Q: The target is UPF0223 protein UAU_03988, from Bacilli: MDNYSYPIDPEWSREEMITVINFLNLVEQANESGVETQVFLEGYQKFKQVIRSIGEEKRIGREFEAASGYSLYRTVQAAKKEAKKRLKMN

The starting nanobody, numbered sequentially along its chain, is: ELQLVESGGGLVQAGGSLTVSCAASGRSFSTYIMGWSRQAPGKERELVAVISTSGFKLYADTVKGRFTISRDNAKNTLYLQMNSLKPEDTAMYYCAAAKIWSGNPDYWGQGTQVTVSG

A model of the two together, with the target as the first chain:
Amino acid sequence: MDNYSYPIDPEWSREEMITVINFLNLVEQANESGVETQVFLEGYQKFKQVIRSIGEEKRIGREFEAASGYSLYRTVQAAKKEAKKRLKMN
Amino acid sequence: ELQLVESGGGLVQAGGSLTVSCAASGRSFSTYIMGWSRQAPGKERELVAVISTSGFKLYADTVKGRFTISRDNAKNTLYLQMNSLKPEDTAMYYCAAAKIWSGNPDYWGQGTQVTVSG
């Protein structure tokens, strides 16, 4: 299976939408008031389980940044390097 | 706590367009993830669109390219613009809100009926 695509099963599409929107909410929190680093990283792992391709992640990141002004990529990189319990972007 | 009231449903011909709205009353509309779900007779409720607090939008494959979700935080209102409507879009359309969308949303509206005829 060389390309990732959304399944046509409504419950599968629903779970994917829920996982993605919940994770992007954590990215928003990290860029605003802050979020617990471990909670963010756990949300990212779930996100990667449903958005398996780097290309799709980059597309979502571009669309999200256009809507929110926040960088998914930079936020994730900061979380991987964060030594403290709390993640807050500048 | 939010109270959600949908409006704008009706009868429309296949290929037509319709906008449904959801008026929210209560506190902190802008802090909720908002979404639209629909339920056709004999089918389970289907999540069709969600929008984040910052305006990022996601759609089910069944409506992608035809439906547009949007929100106006100043008016506490959620919208669903539906274009290129098909008979299979016939359903009761429900507005929903959640802080974290785990399983069921925190609040539901009563629904507005959309009927698409050929």

A: All structures and mutation effects discussed here are inferred from computational predictions, not measured.

Q: Tell me plainly whether Phe56Leu in the binder is predicted to help or harm binding.

A: It harms predicted binding severely. Phe56, in CDR2, rests against the target's Leu24, Glu63 and Phe64, and with leucine the model finds no reliable binding arrangement. Leucine is still hydrophobic, so the ring's size and flat shape probably matter. The starting design remains the reference.

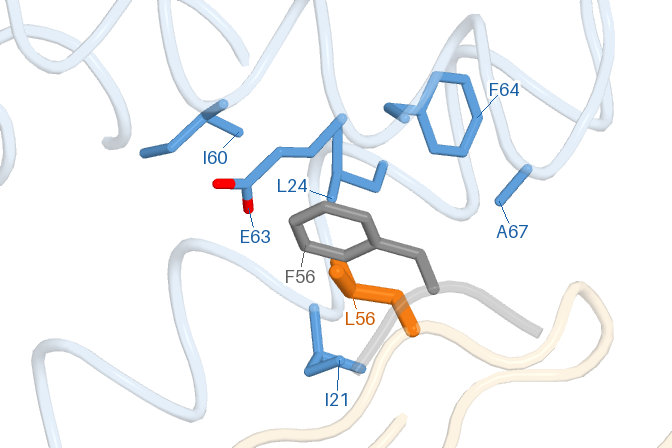
Phe56Leu is shown with the old side chain gray, the new one orange and target residues, including Leu24, Glu63 and Phe64, blue. Throughout, dashed lines are the polar contacts of just the one model drawn; the description keeps to bonds found in a majority of the models.

Q: What's the predicted binding outcome of Phe56Val?

A: A large reduction. The nanobody can no longer be placed on the target with confidence. Valine is short and branches close to the backbone, so it probably cannot span the surface that phenylalanine covers.

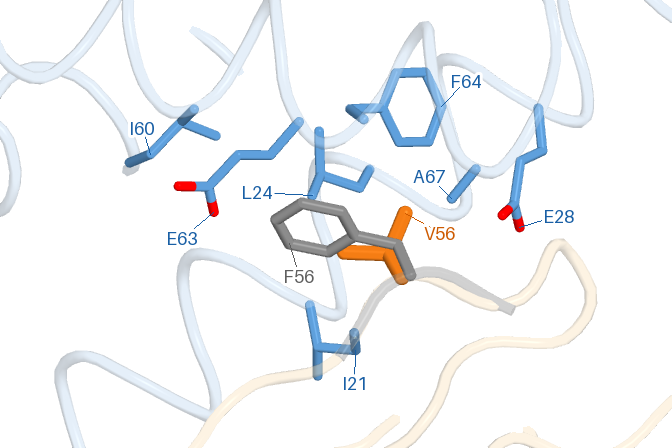
Phe56Val is overlaid on the reference pose, near target Leu24, Glu63 and Phe64.

Q: Is the Phe56Arg variant expected to be a poorer binder than the reference?

A: Yes, far poorer in the prediction, with no dependable complex. Arginine could in principle pair with the target's Glu63, but its charge seems ill suited to the hydrophobic Leu24 and Phe64 alongside.

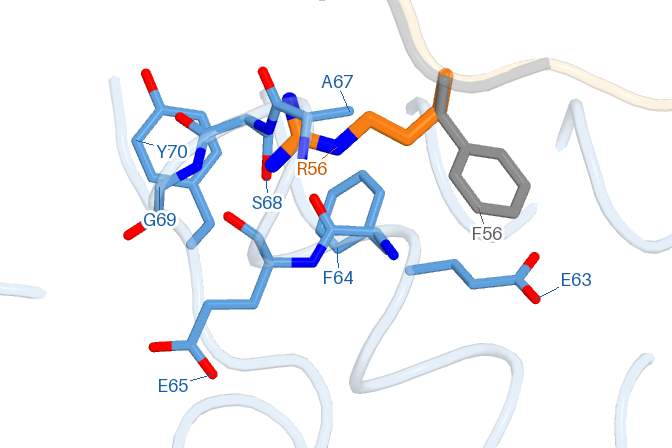
Phe56Arg is superimposed on the reference pose, with target Glu63, Phe64 and Ala67.

Q: Does Val50Ile sacrifice predicted binding strength?

A: No, predicted strength is about preserved. Either side chain at this CDR2 position lies against the target's Met17 and Ile21, so the extra carbon appears to fit without reaching a new partner. The reference keeps valine.

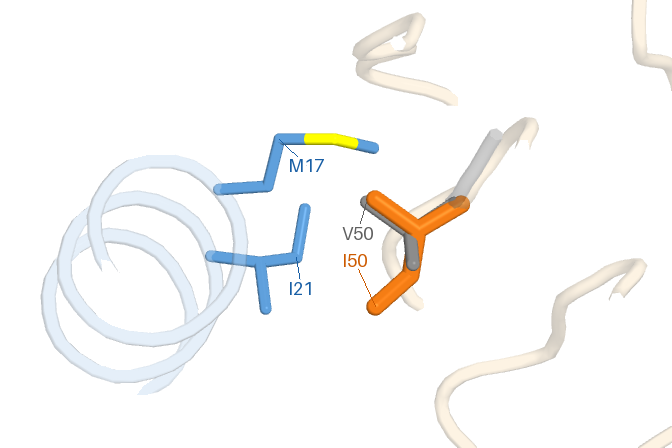
Val50Ile appears beside target Met17 and Ile21.

Q: For the Leu58Thr variant, which way does modelled binding move, if at all?

A: Downward: modelled binding deteriorates. Leu58 in CDR2 covers the target's Met17, Val20 and Ile21, whereas threonine misses Val20. The binder's Ser52 also loses its contact with target Ile21. A like-charge approach between binder Glu44 and target Glu11 disappears, but that apparently does not make up for the thinner hydrophobic packing.

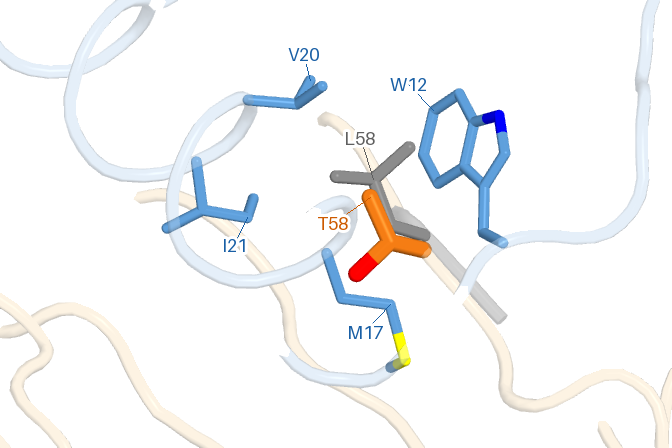
Leu58Thr is drawn with target Trp12, Met17, Val20 and Ile21.

Q: Does Phe56Trp help or harm binding in the model?

A: It harms modelled binding greatly, leaving the nanobody's placement uncertain. An aromatic side chain alone is evidently not enough. The larger double ring may not fit where phenylalanine meets the target's Leu24 and Phe64.

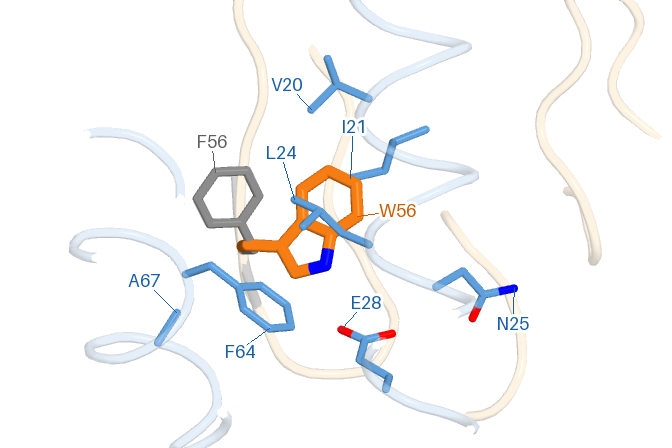
Phe56Trp is laid onto the reference pose, among target Ile21, Leu24 and Phe64.

Q: What's the expected outcome of Ser54Lys?

A: A large reduction in expected binding. Ser54 in CDR2 hydrogen-bonds to the target's Glu28 through both backbone and side chain, and nestles against Glu28 and Ser68. Lysine yields no trustworthy pose. Although its charge complements glutamate, this spot probably needs a small residue with a well-placed hydroxyl.

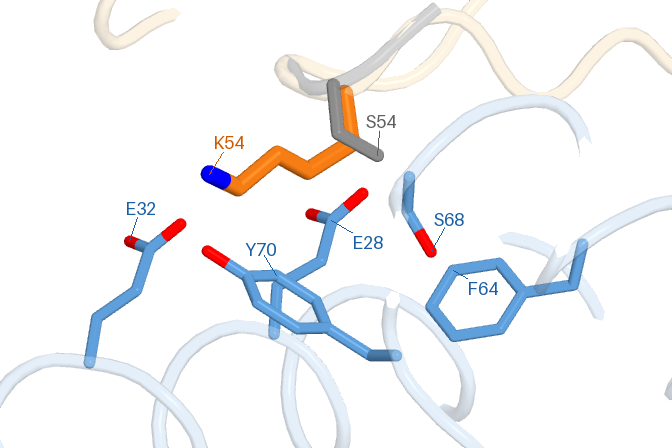
Ser54Lys is overlaid on the reference pose, near target Glu28, Glu32 and Ser68.

Q: Is Ser52Asp predicted to bind more poorly than the reference?

A: Yes, predicted binding is much poorer. Ser52, also in CDR2, touches the target's Ile21 and hydrogen-bonds to its Glu28. With aspartate, no convincing complex emerges, plausibly because a hydrogen-bond donor has become a negative charge facing another.

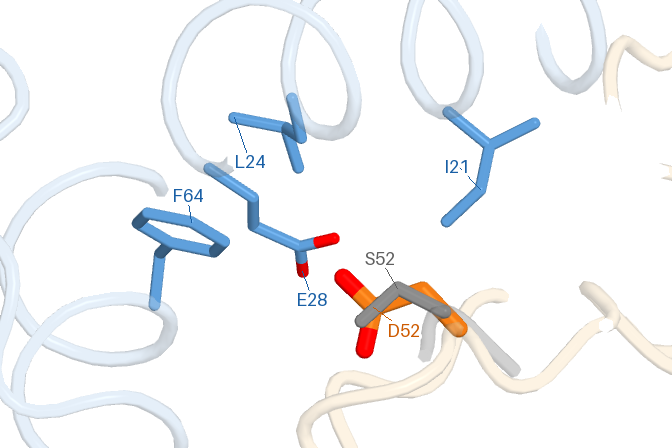
Ser52Asp is shown with target Ile21, Leu24, Glu28 and Phe64.

Q: Does Ser52Ile give up any computed binding strength?

A: Yes, computed strength falls. Isoleucine makes contact with the target's Ile21, Glu28 and Phe64, but cannot supply serine's hydrogen bond to Glu28. The added packing seems a poor trade for that polar contact.

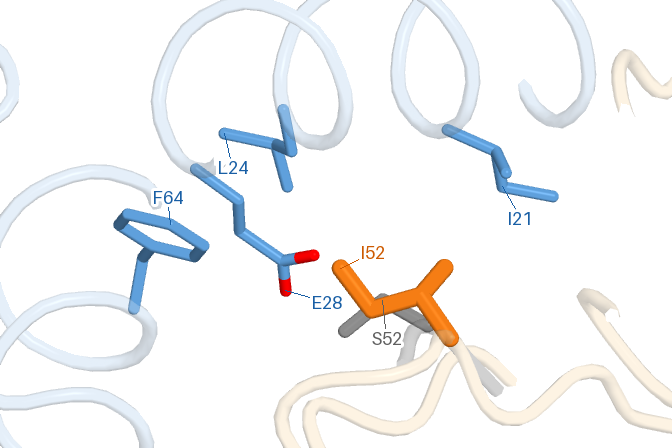
Ser52Ile sits among target Ile21, Leu24, Glu28 and Phe64.

Q: For Ser52Thr, what is the direction of any predicted change?

A: Downward: predicted binding weakens. Threonine keeps both the contact with target Ile21 and the hydrogen bond to Glu28, so local contacts do not explain the result. Elsewhere, binder Gly103 loses its backbone hydrogen bond to target Arg14, and binder Glu44 is no longer close to target Glu11. The added methyl group may shift how the nanobody sits.

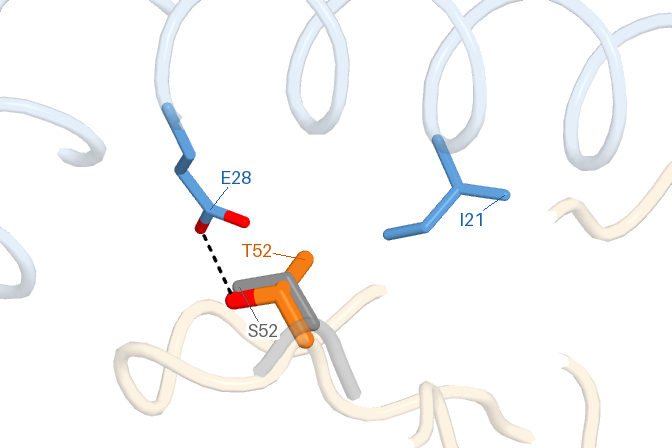
Ser52Thr appears next to target Ile21 and Glu28.

Q: Plainly, is Phe56Lys expected to help or harm?

A: Harm, with a steep fall in expected binding. The model cannot settle on a bound position. As with arginine, a flexible, charged chain is probably a poor substitute for a ring against the target's Leu24 and Phe64.

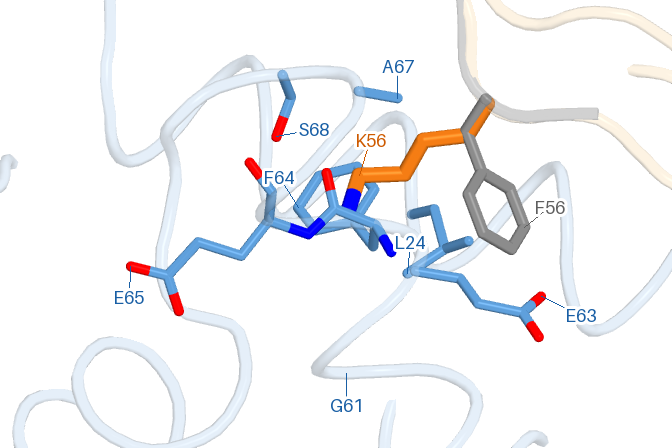
Phe56Lys is superimposed on the reference pose, beside target Leu24, Glu63 and Phe64.

Q: What's the modelled binding outcome of Gly103Asp?

A: An improvement in modelled binding. Gly103 in CDR3 offers the target's Arg14 a backbone hydrogen bond, whereas aspartate forms a salt bridge with it. The binder's Trp101 also gains contact with target Ile21. Both the charge pairing and the added packing may contribute. This variant becomes the reference.

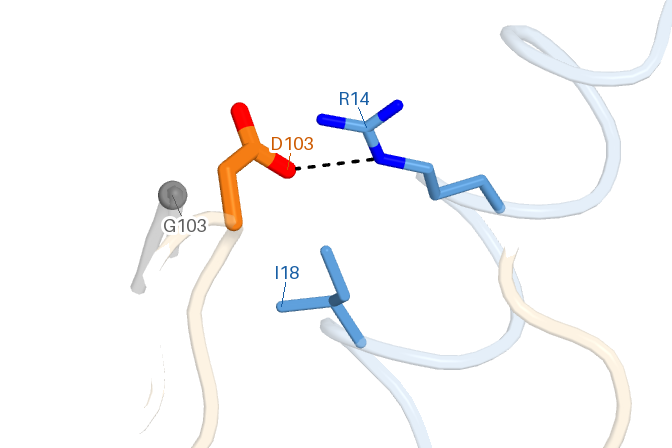
Gly103Asp is drawn with target Arg14 and Ile18.

Q: Does adding Phe56Glu make a poorer predicted binder than this new reference?

A: Yes, a far poorer one, with no reliable predicted pose. Glutamate removes the ring from the target's Leu24 and Phe64 and would bring negative charge near its Glu63, which may compound the loss.

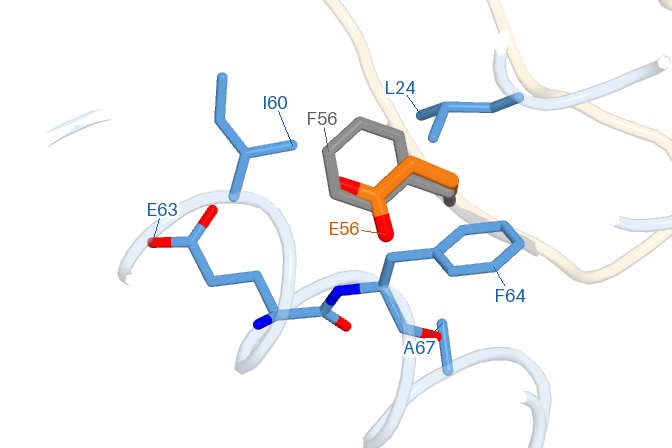
Phe56Glu is laid onto the reference pose, with target Leu24, Ile60, Glu63 and Phe64.

Q: Does Ile51Trp sacrifice binding strength in the prediction?

A: Yes, a great deal of predicted strength is lost. Ile51 in CDR2 only grazes the target's Ile21, so its contacts do not explain why tryptophan leaves the complex uncertain. This position usually faces into the nanobody's own fold, where a bulky ring might distort the loop.

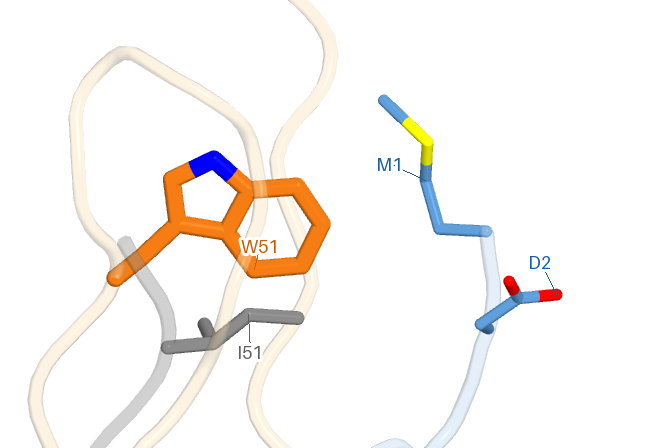
Ile51Trp is shown with target Met1 and Asp2.

Q: For the Thr53Lys variant, indicate the direction of any change in computed binding.

A: Upward: computed binding improves. Thr53 in CDR2 hydrogen-bonds to the target's Glu28. Lysine gives up that bond but lies along Glu28 and reaches the target's Glu32 to form a salt bridge. Its length and charge appear to suit these two acidic residues, one helical turn apart. The reference now carries Thr53Lys/Gly103Asp.

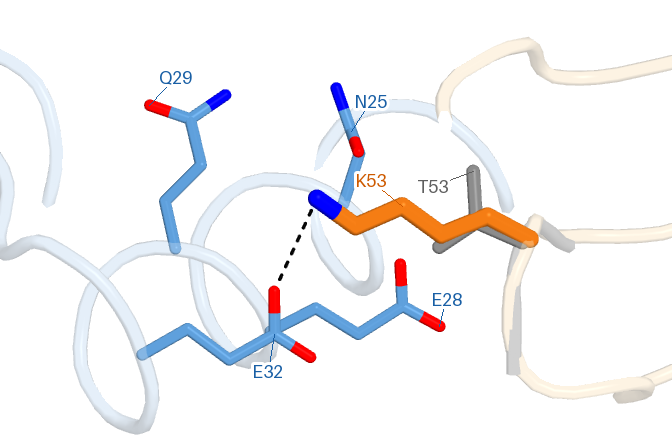
Thr53Lys appears with target Asn25, Glu28, Gln29 and Glu32.

Q: Does Gly55Ile help or harm predicted binding?

A: It harms predicted binding badly. Glycine and isoleucine both merely brush the target's Ala67, so the contacts offer no explanation. Glycine can adopt backbone angles that isoleucine resists, and the CDR2 turn may need them to position the binder's Ser54 and Phe56.

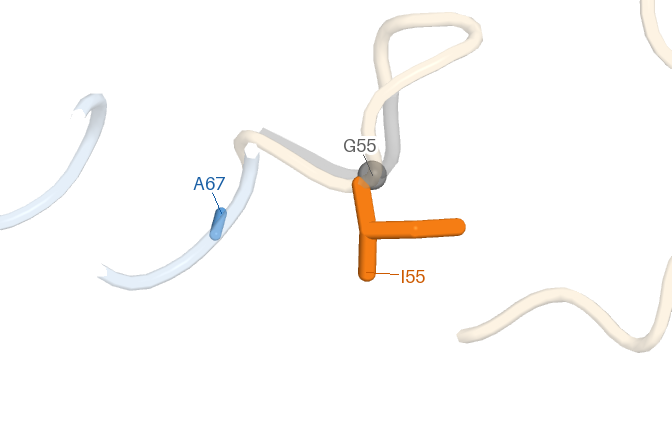
Gly55Ile is drawn beside target Ala67.

Q: What's the expected binding outcome of Ile100Tyr?

A: No meaningful shift is predicted. Ile100 in CDR3 has only marginal contact with the target's Asn22. Tyrosine makes a hydrogen bond to target Gln29, while binder Asp103 loses its packing against target Arg14. The gain and loss may cancel, and the mutation is not kept.

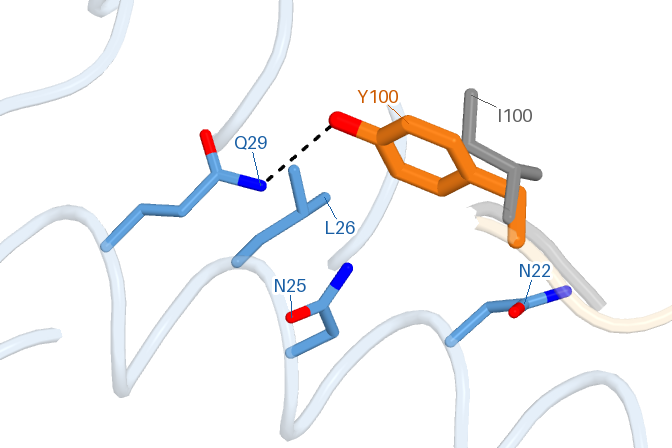
Ile100Tyr is shown near target Asn22, Asn25, Leu26 and Gln29.

Q: Which design comes out best overall?

A: Thr53Lys/Gly103Asp, which has a confidently modelled interface and is predicted to bind far better than the starting nanobody. Its sequence is: ELQLVESGGGLVQAGGSLTVSCAASGRSFSTYIMGWSRQAPGKERELVAVISKSGFKLYADTVKGRFTISRDNAKNTLYLQMNSLKPEDTAMYYCAAAKIWSDNPDYWGQGTQVTVSG

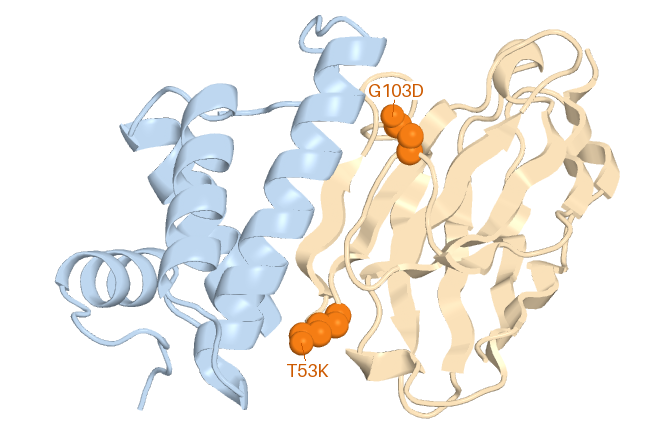
The whole final complex has the target in pale blue and the binder in pale orange, with the Thr53Lys/Gly103Asp side chains as orange spheres.

Q: What does this target want from a binder?

A: The predictions favor a closely fitted hydrophobic center on the target's helices. The binder's Phe56 meets target Leu24, Ile60, Glu63 and Phe64, and every replacement tried, whether smaller, larger or charged, fares far worse. Binder Ile33, Leu47, Val50, Leu58 and Trp101 cover the patch around target Met17, Val20 and Ile21. Position 50 accepts valine or isoleucine, while position 58 prefers leucine to threonine.

Beside that center, they favor serines at binder positions 52 and 54 to hydrogen-bond with target Glu28, while the backbones of binder Lys99 and Trp101 bond to target Asn25 and Asn22, respectively. The predicted gains come with complementary charges: lysine at binder position 53 for target Glu32, and aspartate at 103 for target Arg14.

They argue against enlarging either serine, placing an acid opposite target Glu28, or adding bulk at binder Ile51 or Gly55, which hardly contact the target but may hold CDR2 in shape.